# Mutating a minibinder against a Microbacterium tetratricopeptide repeat protein

The starting design was an 87-residue helical minibinder that laid its second and third helices, and the tail after them, against a tetratricopeptide repeat protein from Microbacterium. All structures and binding effects described here are model predictions, not experimental findings.

Target sequence: MGHDEEAVVWLRKAIDAGAGNSLRLAGLLGEVLMRTGGPADRDEAERLLTMGLQESTEFGVPLAQLLLERGSADDARELLERAVATDVHGAALLLGNLLAEMPGAFDAAESAYRAGIASGDAHSAHNVAVMLRDNGELARAAEFHELANRMGDLTPLQAPSD

Starting binder: MSADLTEKEKRAEKFLKELLEKLEEKFGDTGFLSSKYIKDLIAVAKVMAEDFAENPDEDDDEAFEKALSALQVLLERLKRRREIRYF

Computed backbone of the complex, before any changes:
């Protein structure tokens, strides 16, 4: 039995024993399963993350990540919009990344990245700079790139891609 | 209170304490004890300790290493879940 399988066994035992907060532990088990499992584990991971979300909004981001991996982009977007509204860490960045790849969603993507900036996320500043550069808005891209550097993301601004 | 119940509680408490101390030794520099999931990990470790105390046939060293490895995996997987960096 592998180390990941033993970790899952102990999480299940803790949930069955009612240890700690069982909805939170269910969410954590879902996160472990989404990273380690096959297709059947992904079905269970989605159910477990949904249970965890009843207890804590923090599970909205990993649930959205799983939904994106499974091709459910509309559901992931809706979940991420709610998670941004409750200032869940990483939600604004992931929402911006999702919208930046959608045709016609440039303004919405920028709005999501700006919410991340307001929450102190330097990666959102870097990513909006990249999106603006790719859209030909070089002056604004440079301003957000400088902001990302001041906030702690020192990733170089790359040349425009197609 | 019976001596048997007190001995189980002492065994479980000792096991849990040693688990958490070893995890701090291995992951103290990585922020294990300041992880936002520390309360959840402690809840799991308590179940491990209770299971150890109720199973006298288990080899102590083997039980401890399995529990430690499982907590390590849980922590490592949870610490990496939020890396959403692109570009």
């Amino acid at each position: 039995m592998g180390h990941d399988e033993e970790a899952v066994v102990w999480l299940r035992k803790a949930i069955d024993a009612g240890a700690g907060n069982s909805l939170r532990l269910a969410g954590l088990l879902g996160e472990v399963l989404m990273r380690t499992g096959g297709p059947a584990d992904r079905d269970e991971a989605e159910r477990l993350l949904t249970m965890g979300l009843q207890e804590s909004t923090e599970f909205g981001v990993p649930l959205a990540q799983l939904l994106l991996e499974r091709g459910s982009a509309d559901d992931a977007r809706e979940l991420l919009e709610r998670a941004v509204a409750t200032d869940v860490h990483g939600a604004a960045l992931l929402l911006g990344n999702l919208l930046a790849e959608m045709p016609g969603a440039f303004d919405a993507a920028e709005s999501a990245y700006r919410a991340g900036i307001a929450s102190g996320d330097a990666h959102s500043a870097h990513n909006v700079a990249v999106m603006l550069r790719d859209n030909g808005e070089l002056a604004r891209a440079a301003e957000f790139h400088e902001l990302a550097n001041r906030m702690g993301d020192l990733t170089p601004l790359q040349a425009p891609s197609d | 209170m019976s001596a048997d119940l007190t001995e189980k509680e002492k065994r479980a408490e000792k096991f849990l304490k040693e688990l958490l101390e070893k995890l701090e030794e291995k992951f103290g520099d990585t922020g294990f004890l300041s992880s936002k999931y520390i309360k959840d990990l402690i809840a799991v470790a308590k179940v491990m300790a209770e299971d150890f105390a109720e199973n006298p046939d288990e080899d102590d060293d083997e039980a401890f290493e399995k529990a430690l490895s499982a907590l390590q995996v849980l922590l490592e997987r949870l610490k990496r879940r939020r890396e959403i960096r692109y570009f």

The binder's Val47, Met48 and Asp51 gathered around target Trp10, while its Asp40 formed a salt bridge with target Arg24. Helix 3 ran along the target's first helix, and the tail reached across to put binder Phe87 against target His126, Asn127 and Val130. Each mutant was built on the current lead, initially this design, and compared with it.

## K66L, L74Y, R82Q and Y86Q

With these mutations, predicted binding deteriorated. Binder Leu66 only grazed target Glu6, where lysine had packed. Tyr74 hydrogen-bonded to the backbone of target Ala7, but binder Leu78 lost target Leu28, so the larger ring may have disturbed the packing nearby. The mutant was dropped.

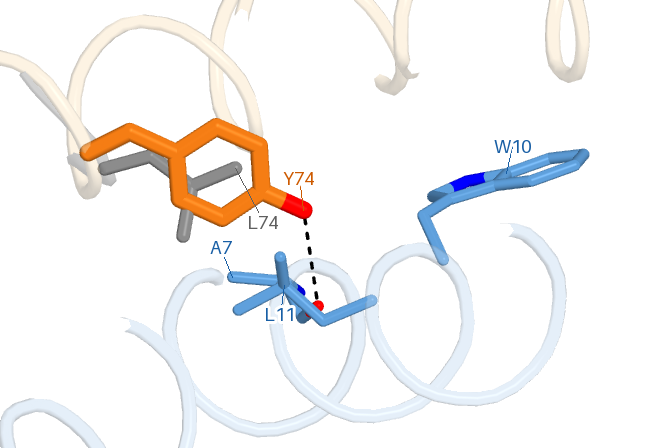
L74Y near target Ala7, Trp10 and Leu11, with the old side chain overlaid in gray, the new one in orange and target residues in blue. Each close-up shows one of several predicted models, with close polar atoms joined by dashes; the text goes by what most predictions agree on, which may be fewer bonds.

## V44R, V73I, L74R and I84Y

Carrying these mutations, the binder was predicted to attach far less firmly. No reliable pose emerged, so the new contacts are unknown. Binder Val44 and Leu74 had both faced target Leu11, and two charged arginines plausibly suited that greasy surface poorly.

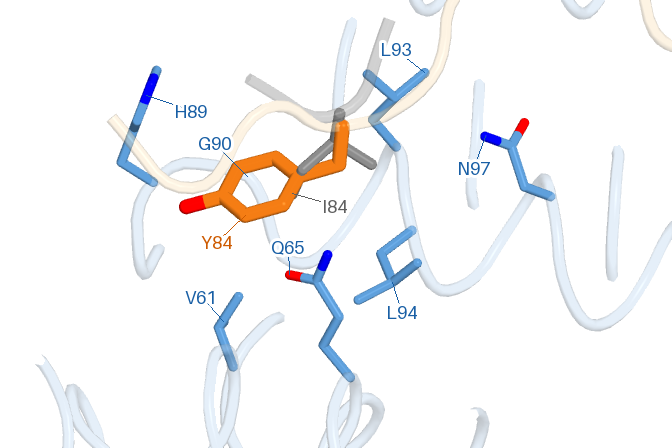
I84Y with target His89, Gly90, Leu93 and Leu94.

## V47A, D51E, R81K and Y86G

In this variant, the binder's modelled hold was weaker. Its Glu51 gained a salt bridge with target Lys13, but Ala47 was too short to keep valine's contacts with target Trp10 and Lys13. Binder Lys81 lost arginine's bridges to target Glu31 and Glu58, and Gly86 had no side chain to rest on target Asn97.

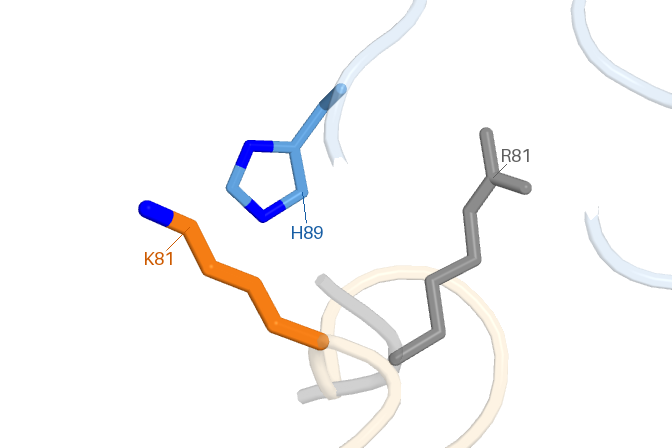
R81K beside target His89, with the old binder overlaid.

## Y37E, V47A, D51E and R81K

Computed binding again fell below the current lead's. Binder Glu37 gave up tyrosine's packing on target Leu28 and Glu58 and brought a like charge close to the latter. Lys81 kept the bridge to target Glu31, and Glu51 again paired with target Lys13, but these apparently could not offset the lost packing, including that at binder position 47.

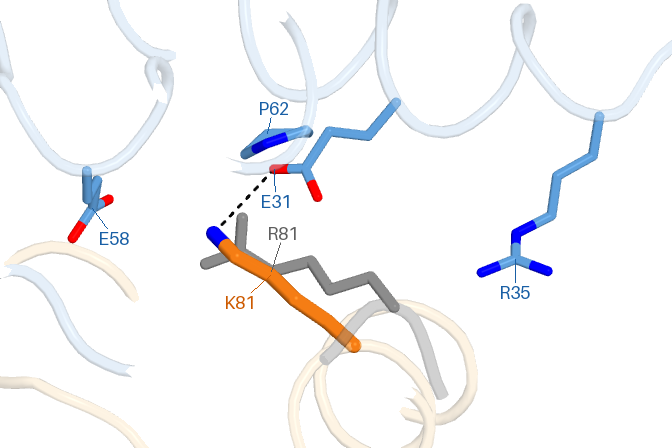
R81K among target Glu31, Arg35, Glu58 and Pro62.

## D51Y, S69K, Q72E and R81K

With this set, the binder was expected to attach more firmly, and the mutant became the current lead. Its Tyr51 lay against target Trp10, and neighboring Phe52 joined in. An aromatic ring offers tryptophan more surface than aspartate does, which may explain the gain, although no mutation was tested alone.

Binder Lys69 kept serine's contact with target His3, and Glu72 made no lasting contact. Lys81 traded arginine's salt bridges for packing on target His89, so those bridges seemed dispensable.

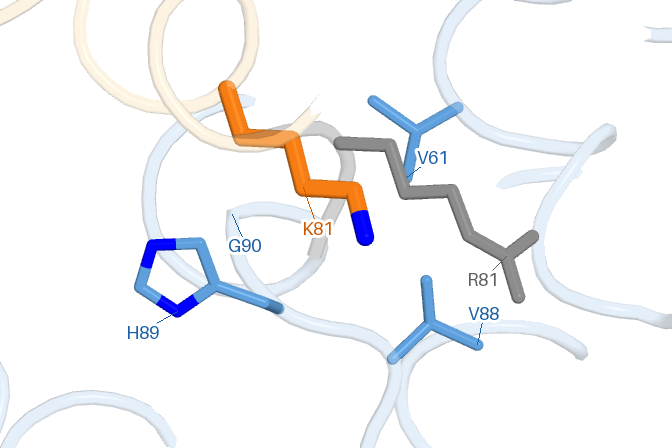
R81K near target Val61, Val88, His89 and Gly90, with the old binder overlaid.

## Y37P, F52Y, K69Y and F87W

This mutant's predicted grip was weaker than the new lead's. Binder Pro37 lost tyrosine's hydrogen bond to target Glu58, and proline can also distort a helix. The two new tyrosines kept their predecessors' partners. Binder Trp87 still packed on target Asn127 and Val130 and added backbone hydrogen bonds, but its neighbor Tyr86 slipped off target His126.

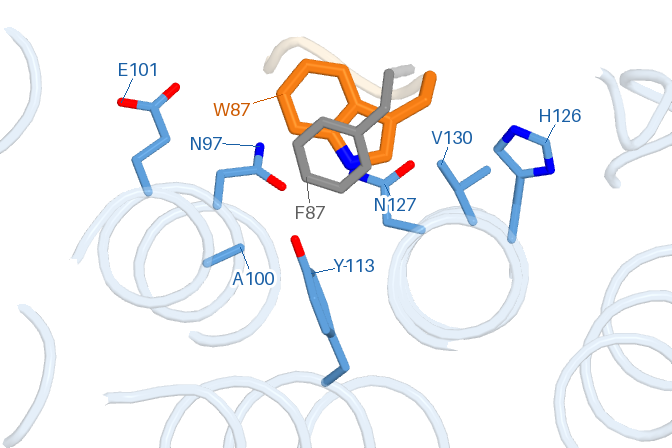
F87W with target Asn97, His126, Asn127 and Val130.

## A43E, K69R, L74P and F87L

Predicted binding deteriorated sharply. Binder Leu87 sat on target Asn97, leaving phenylalanine's place against Asn127 and Val130. Pro74 exchanged target Leu11 for Leu28 and probably strained helix 3, since proline lacks the backbone hydrogen a helix needs. Small additions, from binder Glu43 to target Gly20 and binder Arg69 to target His3, did not rescue the mutant.

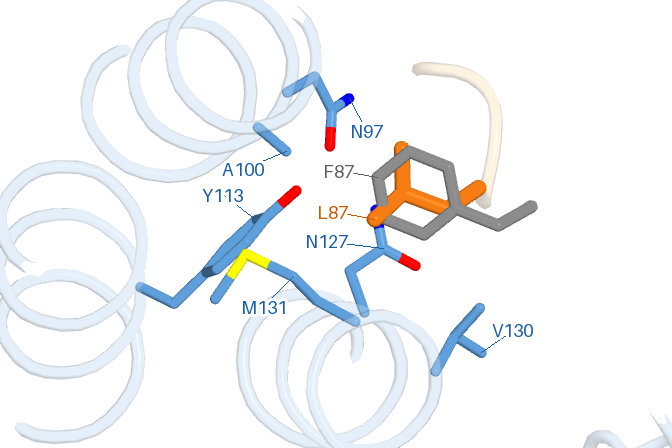
F87L with target Asn97, Asn127 and Val130.

## K39Q, A70L, Y86L and F87V

Carrying these, the binder was modelled as attaching much less firmly. Its Leu86 touched target His123 but lost tyrosine's packing on His126 and hydrogen bond to Thr155, while Val87 no longer reached target Val130. Removing both rings probably loosened the tail. Binder Leu70 reached target Trp10, though nearby helix 3 contacts disappeared, and position 39 stayed clear of the target.

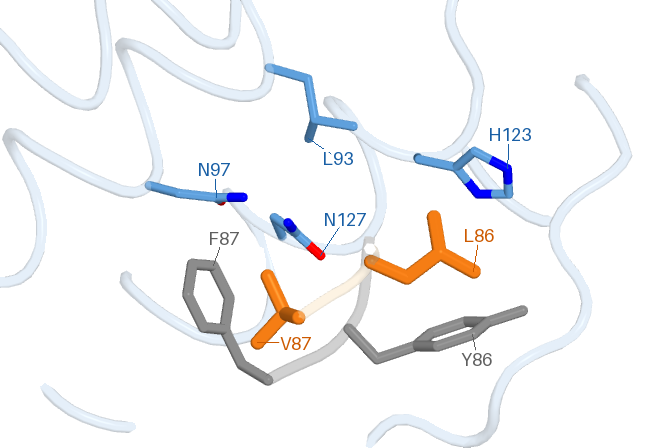
Y86L and F87V near target Leu93, Asn97, His123 and Asn127, with the old binder overlaid.

## K39Q, A43I, V47M and F87K

Here the computed hold was far weaker. The binder's larger Ile43 and Met47 added contacts with target Gly20 and Trp10, respectively, but its Phe52 came away from Trp10. Binder Lys87 left target Asn127 and Val130 for Glu101. Either displacement could have contributed.

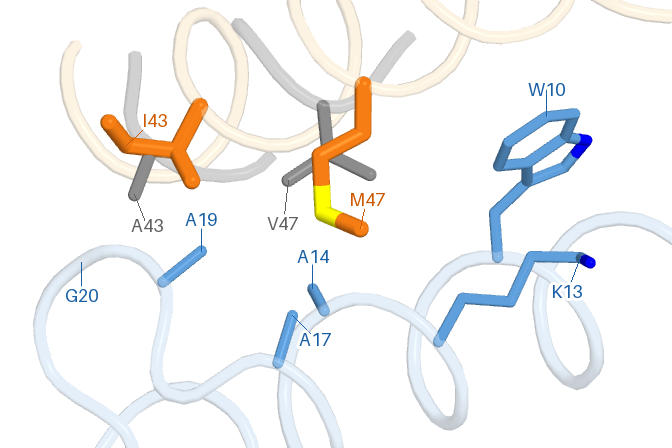
V47M and A43I along target Trp10, Lys13, Ala14, Ala19 and Gly20.

## M1P, M48A, Y51E and K66R

Predicted binding dropped well below the current lead's. Binder Ala48 and Glu51 still touched target Trp10, but offered less nonpolar surface, and Phe52 lost it altogether. As before, a bridge from Glu51 to target Lys13 came without an overall gain, suggesting that covering the tryptophan mattered more. Binder Arg66 kept lysine's contact with target Glu6, and Pro1 stayed outside the interface.

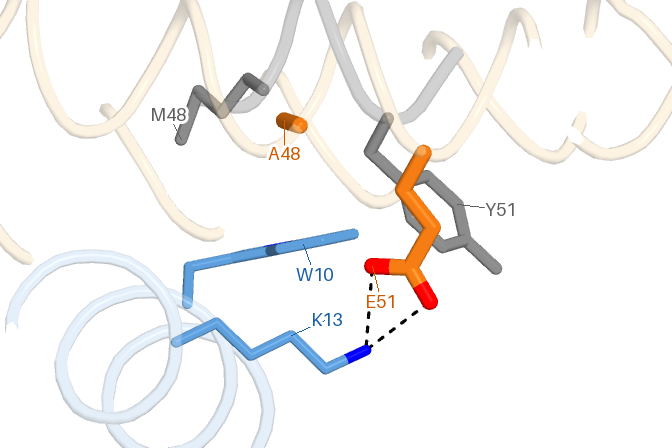
Y51E and M48A beside target Trp10 and Lys13.

## A49G, I84A, R85G and F87Q

With these mutations, the binder was expected to attach far less firmly. Its tail largely let go: Ala84 lost isoleucine's packing on target Leu94, Gln87 found no stable partner, and Tyr86 left target His126. Glycines at binder positions 49 and 85, neither previously in firm contact, may also have made the chain floppier.

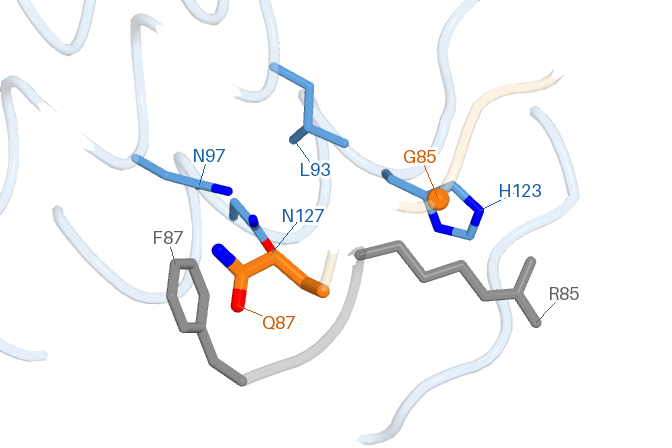
F87Q and R85G near target Leu93, Asn97, His123 and Asn127, with the old binder overlaid.

## K69N, R77F, R80Q and F87H

This variant's predicted hold was essentially unchanged, and the current lead stayed. Binder Phe77 gave up arginine's salt bridge to target Glu31 but packed on Glu31, Val32 and Arg35, while binder Lys81 took over the bridge. Gln80 removed a positive charge from beside target Arg35, and Asn69 stayed on target His3. Binder His87 swapped phenylalanine's packing for a backbone hydrogen bond to target Asn97. Gains and losses may have cancelled.

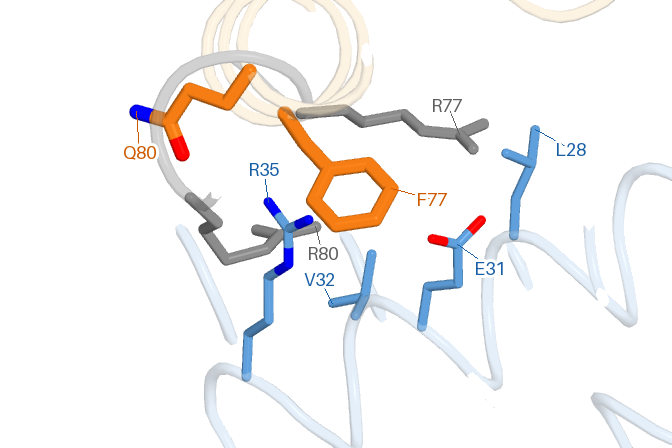
R77F and R80Q facing target Leu28, Glu31, Val32 and Arg35, with the old binder overlaid.

## Y51P, F52L, R77E and R80T

Modelled binding deteriorated steeply. Binder Pro51 only brushed target Trp10 and Leu52 lost it, so both aromatic partners were gone and helix 2 was possibly distorted. Binder Glu77 bridged to target Arg35 but sat near the like-charged Glu31, and Thr80 scarcely reached Arg35.

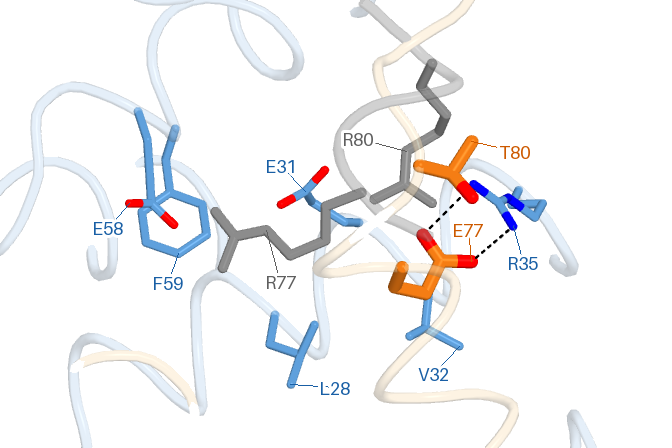
R77E and R80T with target Leu28, Glu31, Val32 and Arg35.

## F32K, Y37D, A43S and K66R

Carrying this set, the binder was predicted to attach more firmly, and the mutant became the current lead. Its Asp37 lost tyrosine's hydrogen bond to target Glu58 and lay near that like charge, but formed a salt bridge with target Arg24, which the earlier Glu37 had not. Binder Arg66 bridged to target Glu6, and the unmutated Arg82 to target Glu31. Binder Lys32 made no lasting contact, and Ser43 only faint ones.

The new charge pairs are a plausible explanation, though none was isolated. K66R had also appeared in a much poorer mutant, where it formed no bridge.

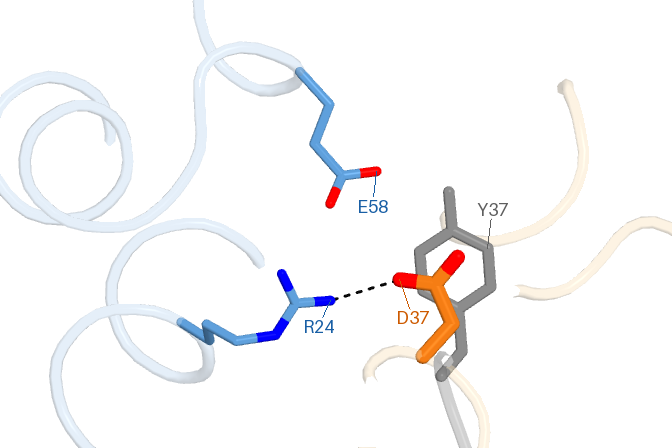
Y37D with target Arg24 and Glu58.

## D40E, M48L, R66E and R82M

In this variant, the computed hold was much weaker, and no dependable pose was found. The mutations altered three binder residues that had bridged to the target: Asp40 to Arg24, Arg66 to Glu6 and Arg82 to Glu31. Binder Glu66 would probably repel its former partner and Met82 has no charge to offer, but without a pose these remain inferences.

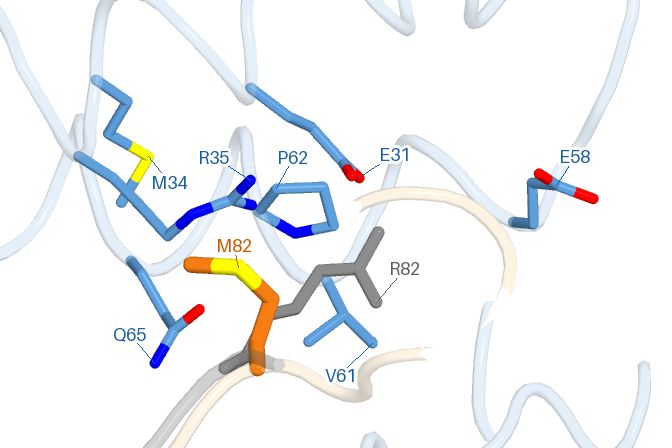
R82M with target Glu31, Arg35, Glu58, Val61 and Pro62.

## The final design and what the target wants

The best design combined D51Y, S69K, Q72E and R81K with F32K, Y37D, A43S and K66R. Its predicted binding was far better than the starting design's, and its interface was modelled with confidence.

Final binder: MSADLTEKEKRAEKFLKELLEKLEEKFGDTGKLSSKDIKDLISVAKVMAEYFAENPDEDDDEAFERALKALEVLLERLKRKREIRYF

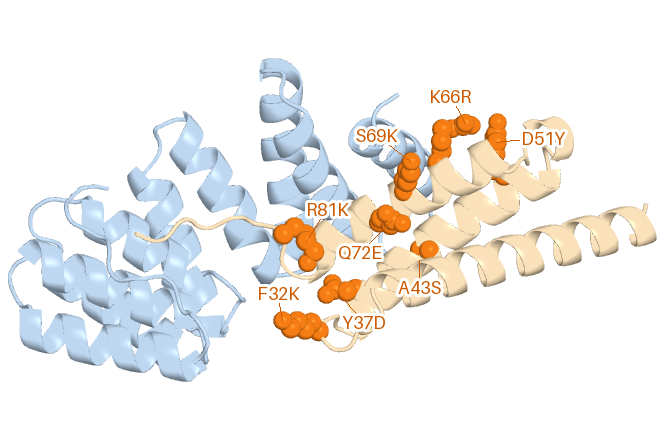
The final complex, with the target in pale blue, the binder in pale orange and side chains that differ from the start as orange spheres.

Because the mutations came in groups, the lessons are tentative. The predictions favor nonpolar cover for target Trp10, supplied by binder Val44, Met48 and the aromatic Tyr51 and Phe52. They also favor aliphatic side chains at binder positions 73, 74 and 78, over the patch formed by target Ala7, Leu11, Leu28 and Val32.

Around that core, they favor matched charges: aspartates at binder positions 37 and 40 for target Arg24, and arginines at 66 and 82 for target Glu6 and Glu31. In the tail, they favor binder Ile84 against target Leu93 and Leu94, Tyr86 against target His126 and Thr155, and Phe87 against target Val130. Histidine at 87 was tolerated alongside other changes, whereas aliphatic residues, lysine and glutamine there appeared only in mutants predicted to bind far worse.

The predictions argue against prolines in the contact helices, charges facing target Leu11, shrinking the tail's side chains, and giving up cover on target Trp10 for a salt bridge to Lys13.